The binder, an antibody Fv, covers a largely acidic surface of a ferredoxin from Marispirochaeta, where helices rich in carboxylate side chains adjoin loops bearing small nonpolar residues.

Target sequence: MRVTINKQQCVGCGLCEELLPEVFIMQNQKSRVKQEGLKKADKYEVLTIAEDCPAEAIIVSENADDES

Starting design: VH: QVQLQESGPGLVEPSGTLSLTCAVSGGPMLPHHLWTWVRQTPGTGLEWIGEISYSGITNYNPSLKSRVTISVDKSKNQFSLKLSSVIAADTAAYYCARRIYYYPTLMYWGQGTLVTVSS VL: DIQMTQSPSSLSASVGDRVSITCRASQNINSNINWYQQKPGKAPKLLINALGFRRSGVPSRVSGSGSGTDFTLTISSLQSEDFATYYCQQAYSLPLTFGQGTKVEIK

The two are predicted to dock like this:
């Protein structure tokens, strides 16, 4: 699973960090992905947080090399 | 992606109880979710019935509050609607939906189910 | 309760037309409005949320504007898939309330 942040769309609401702090951290009022946390994360929780982003700034892809 | 599917009897007798279940699939119920019922008629349009949080806290439309019960069953990934003492005006398409408590946007909807109140 | 008054209740238009649908809130809701599209036999589909973001898959010809009490949904060049009913919904306070809808029909 690959997760990236569209920083132009991210409004800095902090929802992702509040809900899944092991995967998301706010830095300079934008969301950022913690890659080590992502490797351990429940796939459905990550997908659900992405679904709930009001700006749709969290991009999830299944064509991921888990080594990245 | 989350999917919502309403089920329940499509015909209810006047003064009876309308009872619907929304099955949630494709994702978990999480603490920030609010599980919502909305209905639609040609005469009244879209009407928000109420919602229930993950922990069981409810908010109901004041117009329906005396007759509405919304419940959540986290172990079954389902939530439900009961509307008591139904009348012909309760005939509608009923939708379940998911929102988050941070903002009241109904991003994900079920297909809807028609319930007719008729003798 | 916040009443949403939507106009027109219906309109007829041709492919390529610019159409505008308005909603008026009974009180100031800042910019807290959602817009939905509904086709016959289907659930409403979110077009534009209360933060002003167009939902993924909604074409750029669909846009929202306004603040306070007066809001407009605009379709800049109507396409065949845009013939539907459109609803506004205030996202300011409970109970959530909707406009009565605008049916966009082919001329």

Nothing here is measured: all structures and binding outcomes are computational predictions. Numbering is sequential along each chain, and antibody residues are marked heavy or light.

At the start, heavy H32, H33 and R98 converge on target D52, heavy R98 also pairs with target E51, and heavy Y102 lies against target L15 and E18. Light CDR-L2 covers target V11, P54, A55 and E56. Each round makes substitutions in the incumbent, the best design so far.

Round 1 sets heavy Y103N + heavy Y108Q + light L51I against the starting design, and the predicted advantage goes to the incumbent. There, heavy Y103 and light L51 rest on target P54, while heavy Y108 hydrogen-bonds to the backbone of target E51. The variant cannot be placed reliably, so loss of aromatic packing is only a possible cause.

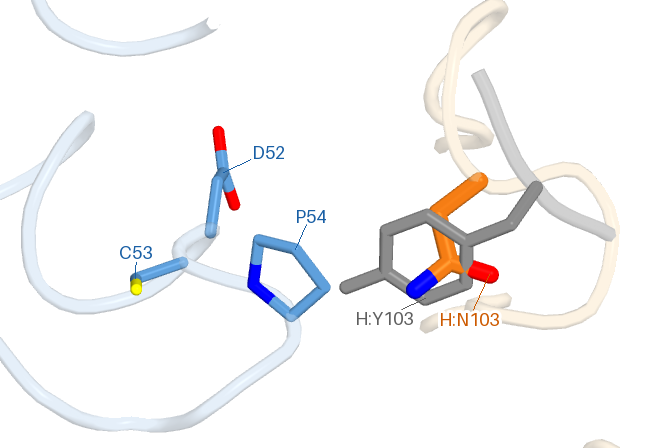
Heavy Y103N near target D52, C53 and P54, with the old side chain gray, the new one orange and target residues blue. These views use one predicted model apiece and draw its polar contacts as dashes; the discussion ignores those that don't recur across predictions.

In round 2, heavy P104L + light I33L seems inconsequential for predicted binding, and the incumbent stays. Neither position, in CDR-H3 and CDR-L1 respectively, keeps contact with the target before or after. Heavy M107 settles against target D52 without evident benefit.

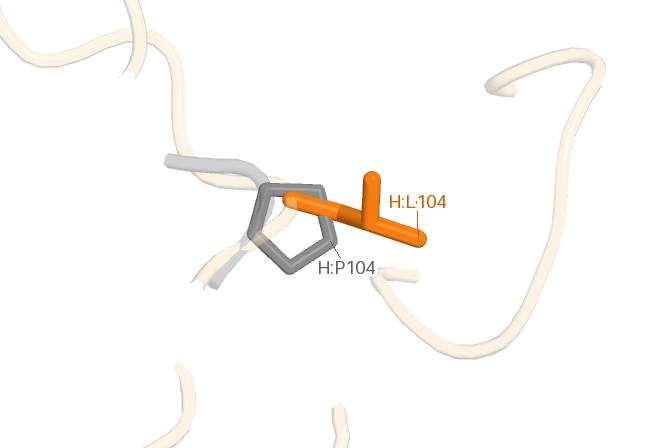
Heavy P104L, with no target residue near enough to draw.

Round 3's mutant, heavy Y101I + light R55K + light S56Q, is predicted to be roughly affinity-neutral and is not kept. In the incumbent, heavy Y101 grazes target E18, while target E56 forms a salt bridge with light R55 and a hydrogen bond with the light S56 backbone. The variant's placement is too uncertain to show whether these survive.

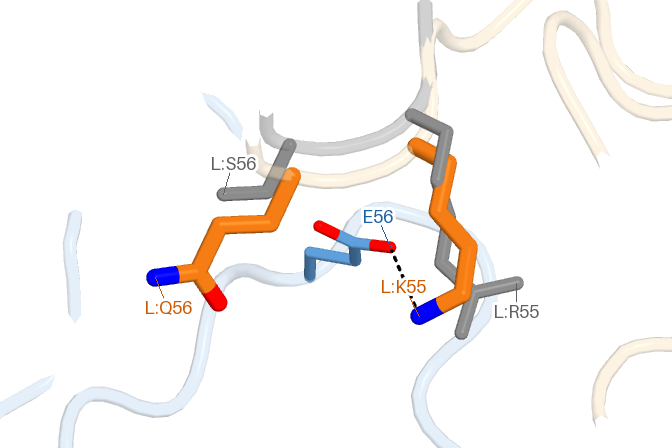
Light R55K + light S56Q beside target E56.

In round 4, the expected effect of heavy R98P + heavy Y101T + light F53W on affinity is detrimental. No dependable binding geometry emerges, but proline cannot reproduce the salt bridges from heavy R98 to target E51 and D52. The larger ring at light 53 may also fit target V11 and A55 poorly, and the contribution of heavy T101 is unknown.

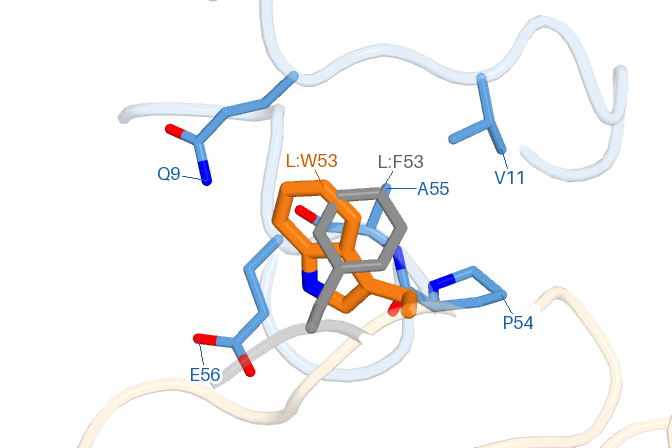
Light F53W among target Q9, V11, P54, A55 and E56.

In terms of predicted binding, round 5's heavy Y102R + light F53L + light S56R is a large improvement and becomes the incumbent. At heavy 102, tyrosine's packing and neutral hydrogen bond give way to a salt bridge with target E18 and a hydrogen bond to the target C13 backbone. Nearby, heavy I100 now reaches target L15, and heavy Y101 hydrogen-bonds to target E18.

Light R56 retains its main-chain bond to target E56 and adds packing, a salt bridge and a hydrogen bond to that residue's backbone. Light L53 covers target V11 and A55, as phenylalanine did. Matching arginines to glutamates plausibly drives the gain, although no substitution is isolated.

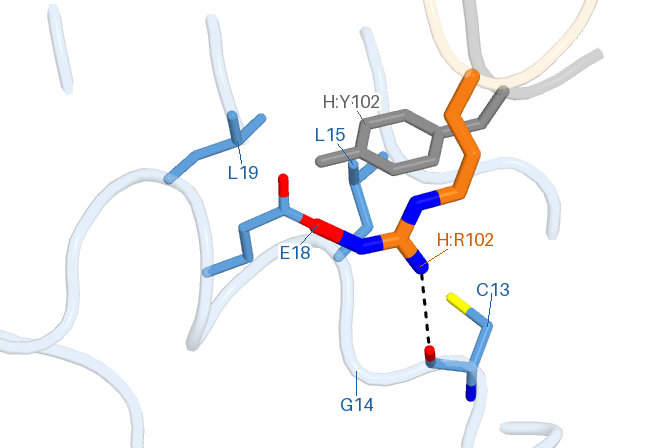
Heavy Y102R beside target C13, G14, L15, E18 and L19.

In round 6, modelled binding after heavy L30Y + heavy M107A improves, and both are carried forward. In CDR-H1, heavy Y30 keeps leucine's contact with target T48 and extends to target E45, lying against it and hydrogen-bonding to its backbone. Heavy A107 gives up methionine's marginal contacts, and light R55 gains packing against target E56. Tyrosine's reach and hydroxyl offer the likelier explanation, though alanine may contribute.

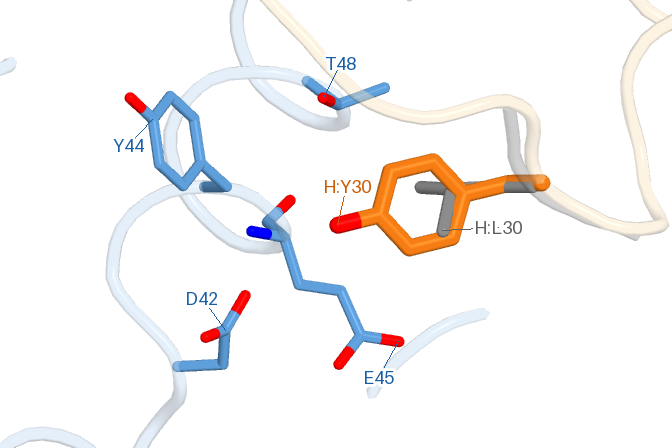
Heavy L30Y beside target D42, Y44, E45 and T48.

Round 7 compares light L51K + light L53I with the incumbent, which holds a large predicted advantage. Lysine only brushes target P54, where leucine sat snugly, and isoleucine keeps target A55 but loses V11. Heavy I100 also leaves target L15, and heavy Y108 loses its bond to target E51. This nonpolar patch may be ill suited to a charge or to altered branching.

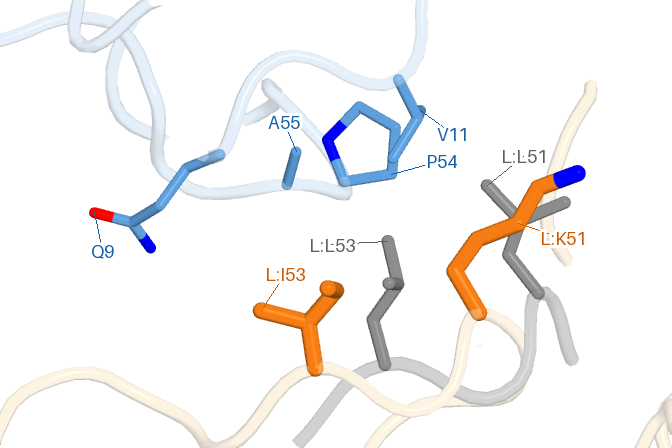
Light L51K + light L53I near target Q9, V11, P54 and A55.

In round 8, heavy Y30L + light L51F + light R55Y appears strongly unfavorable to computed binding. Heavy L30 no longer reaches target E45, and light Y55 scarcely meets target E56. Light F51 spreads over target V11, C13 and P54, but heavy Y103 and Y108 lose their hold on target P54 and E51. The new ring may gain its contacts at their expense.

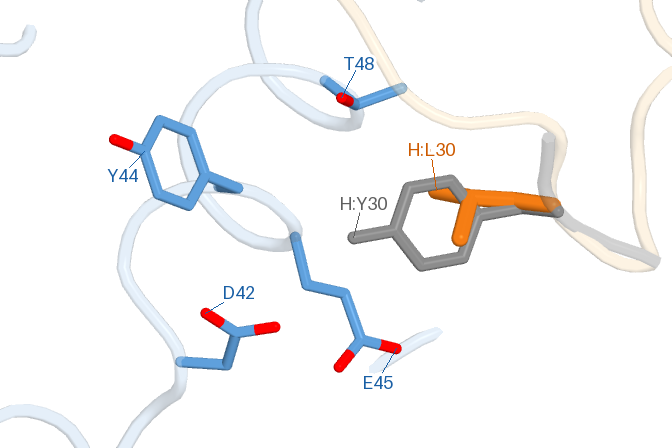
Heavy Y30L beside target D42, Y44, E45 and T48.

Round 9's mutant, heavy P104N + heavy L106P + light R54Q, is predicted to be affinity-enhancing and becomes the incumbent. Neither heavy position engages the target steadily, and light 54 only skims target E56 before and after. The contacts do not explain the gain; relocating a proline might favor a useful CDR-H3 conformation.

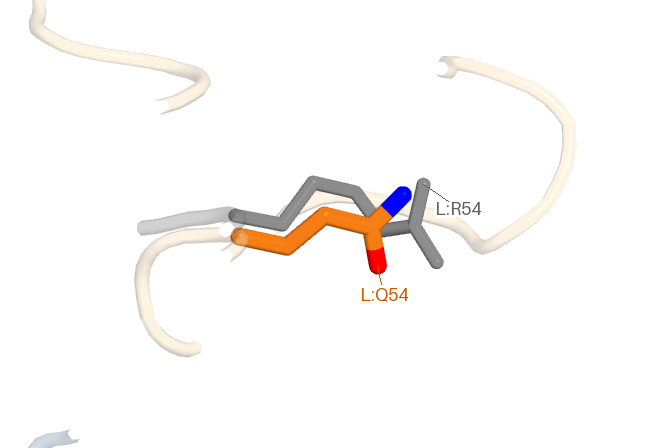
Light R54Q, with no target residue near enough to draw.

In round 10, the computed effect of heavy I100L + light L53F on affinity is severely detrimental. Heavy 100 still touches target L15 and D52, and light 53 still touches target V11 and A55. Unchanged partners leave the loss unexplained, though exact side-chain shape may matter at either site.

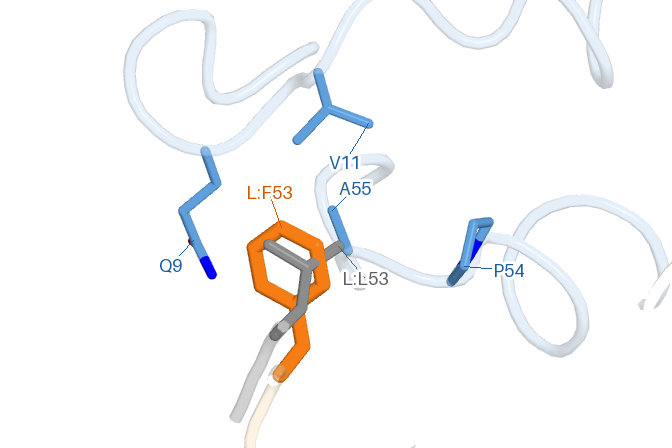
Light L53F near target Q9, V11, P54 and A55.

For predicted binding, round 11's heavy R102W + light R55S is a long step backward. Tryptophan lies against target L15 and L19 but forfeits arginine's bonds to target E18 and C13, while serine gives up the salt bridge to target E56. Heavy I100 and Y101 also lose their links to target L15 and E18. Nonpolar bulk apparently cannot make up for the lost charge pairs.

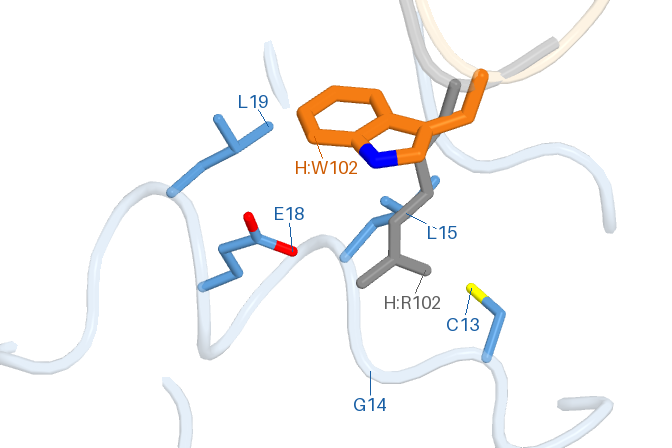
Heavy R102W beside target C13, G14, L15, E18 and L19.

In round 12, binding after heavy R102L + heavy Y108W is expected to fall. Leucine maintains contact with target L15 but cannot bond to target E18 or C13. Tryptophan stays against target E51 without tyrosine's hydrogen bond to its backbone. Since packing persists at both sites, the missing polar interactions are the probable cost.

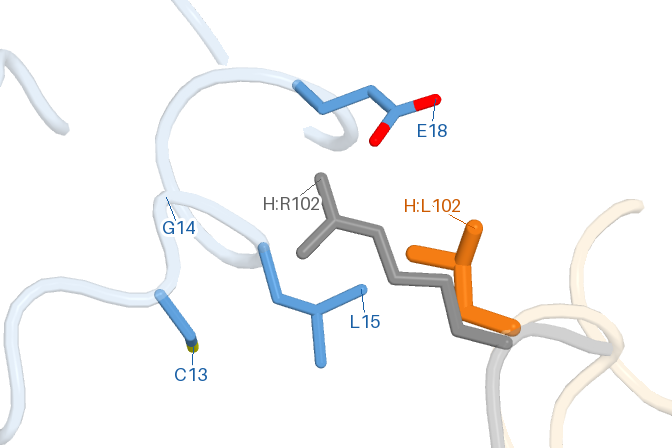
Heavy R102L beside target C13, G14, L15 and E18.

Round 13 sets heavy R102K + heavy Y103I + light R56K against the incumbent, and the prediction favors the incumbent. Heavy K102 preserves the salt bridge to target E18 but not the bond to target C13, and light K56 keeps only its main-chain bond to target E56. Heavy I103 largely withdraws from target P54. Arginine's broad, hydrogen-bonding guanidinium may offer more than charge alone, though the lost ring confounds the comparison.

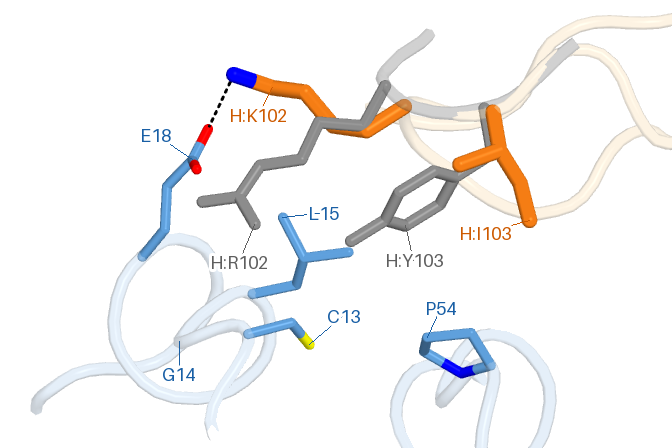
Heavy R102K + heavy Y103I near target C13, L15, E18 and P54.

In round 14, heavy G27V + light L53F + light R56N seems highly unfavorable to modelled binding. Heavy V27 reaches target T48, light F53 adds target P54, and light N56 hydrogen-bonds to target Q9. Asparagine, however, cannot form the salt bridge with target E56. That loss, or a poor fit of the added bulk, may outweigh the new contacts.

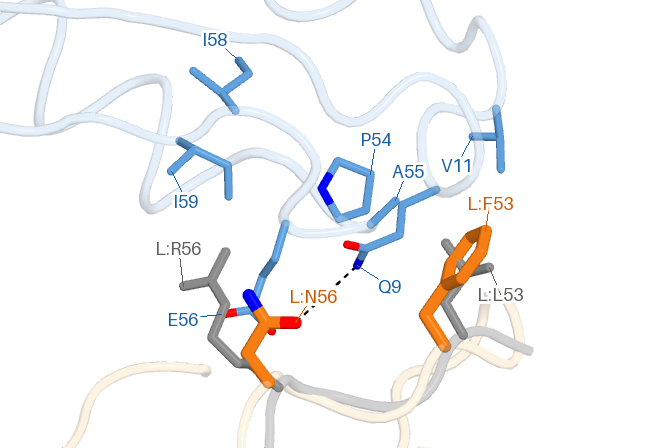
Light L53F + light R56N near target Q9, V11, P54, A55 and E56.

Round 15's mutant, heavy Y30F + heavy Y101P + heavy R102A, is predicted to be sharply affinity-reducing. Phenylalanine still lies on target E45 and T48 but lacks the hydroxyl for the backbone bond. Proline drops the hydrogen bond to target E18, and alanine keeps none of arginine's contacts. Leaving target E18 without these partners is probably a substantial part of the loss.

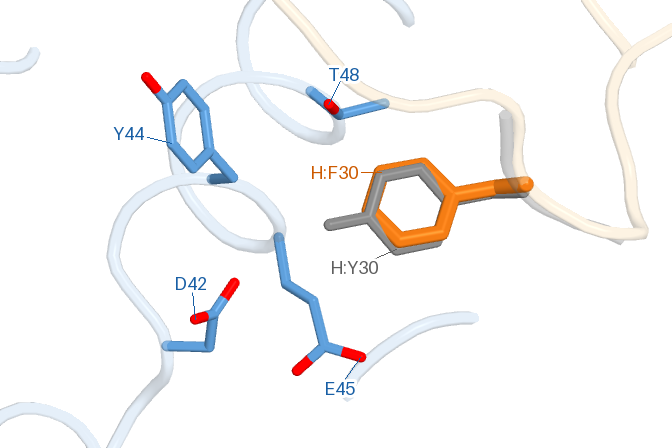
Heavy Y30F beside target D42, Y44, E45 and T48.

In round 16, the expected effect of heavy R102Y + heavy Y103F on affinity is strongly detrimental. Tyrosine hydrogen-bonds to target E18 but supplies neither the salt bridge nor the bond to target C13, and heavy H32 and H33 lose their bonds to target D52. Because heavy F103 still rests on target P54, the reversion at heavy 102 is the likelier cause.

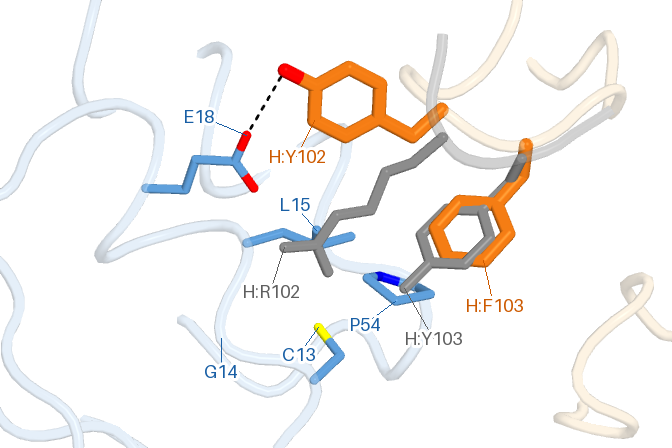
Heavy R102Y + heavy Y103F near target C13, L15, E18 and P54.

In terms of computed binding, round 17's heavy P28R + heavy Y30R + light L53F is a major setback. Heavy R28 loses proline's contact with target Y44. Heavy R30 forms a salt bridge with target E45 but surrenders tyrosine's packing and backbone bond, while light F53 keeps leucine's partners. Extra positive charge seems insufficient where it displaces packing, although phenylalanine may share the responsibility.

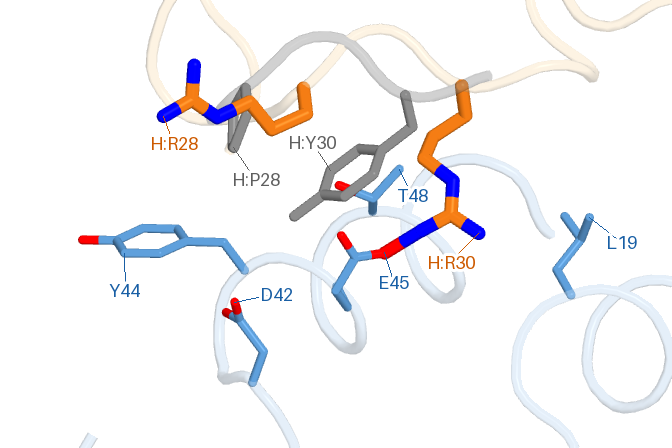
Heavy P28R + heavy Y30R near target L19, D42, Y44, E45 and T48.

The best design overall is the incumbent from round 9, predicted to bind far better than the start. It carries heavy L30Y + Y102R + P104N + L106P + M107A and light F53L + R54Q + S56R.

Final design: VH: QVQLQESGPGLVEPSGTLSLTCAVSGGPMYPHHLWTWVRQTPGTGLEWIGEISYSGITNYNPSLKSRVTISVDKSKNQFSLKLSSVIAADTAAYYCARRIYRYNTPAYWGQGTLVTVSS VL: DIQMTQSPSSLSASVGDRVSITCRASQNINSNINWYQQKPGKAPKLLINALGLQRRGVPSRVSGSGSGTDFTLTISSLQSEDFATYYCQQAYSLPLTFGQGTKVEIK

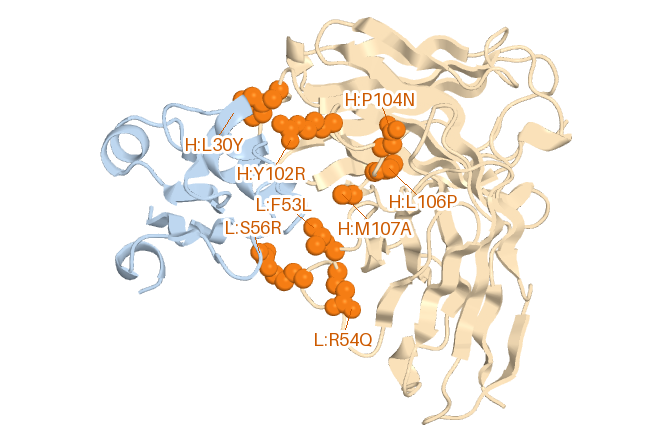
The final complex, with the target pale blue, the binder pale orange and side chains that differ from the start as orange spheres.

Against this target, the predictions favor arginines that pair with a carboxylate while also bonding to the backbone: heavy R102 at target E18 and C13, and light R56 at target E56. They also favor retaining heavy R98, H32 and H33 around target E51 and D52, and light R55 near target E56. Tyrosines suit heavy 30 and 108, combining packing with backbone hydrogen bonds at target E45 and E51, and heavy 101, which bonds to target E18. Nonpolar contact is best supplied by leucines at light 51 and 53 and a ring at heavy 103 over target V11, P54 and A55, with heavy I100 on target L15 and heavy P28 on target Y44.

The predictions disfavor replacing heavy R102, even with lysine, putting charge on the nonpolar patch, restoring phenylalanine at light 53, and trading CDR-H1 packing for a salt bridge. Because every round combines substitutions, each preference is an inference, but together they point to positive charge placed where it preserves close packing and hydrogen bonds.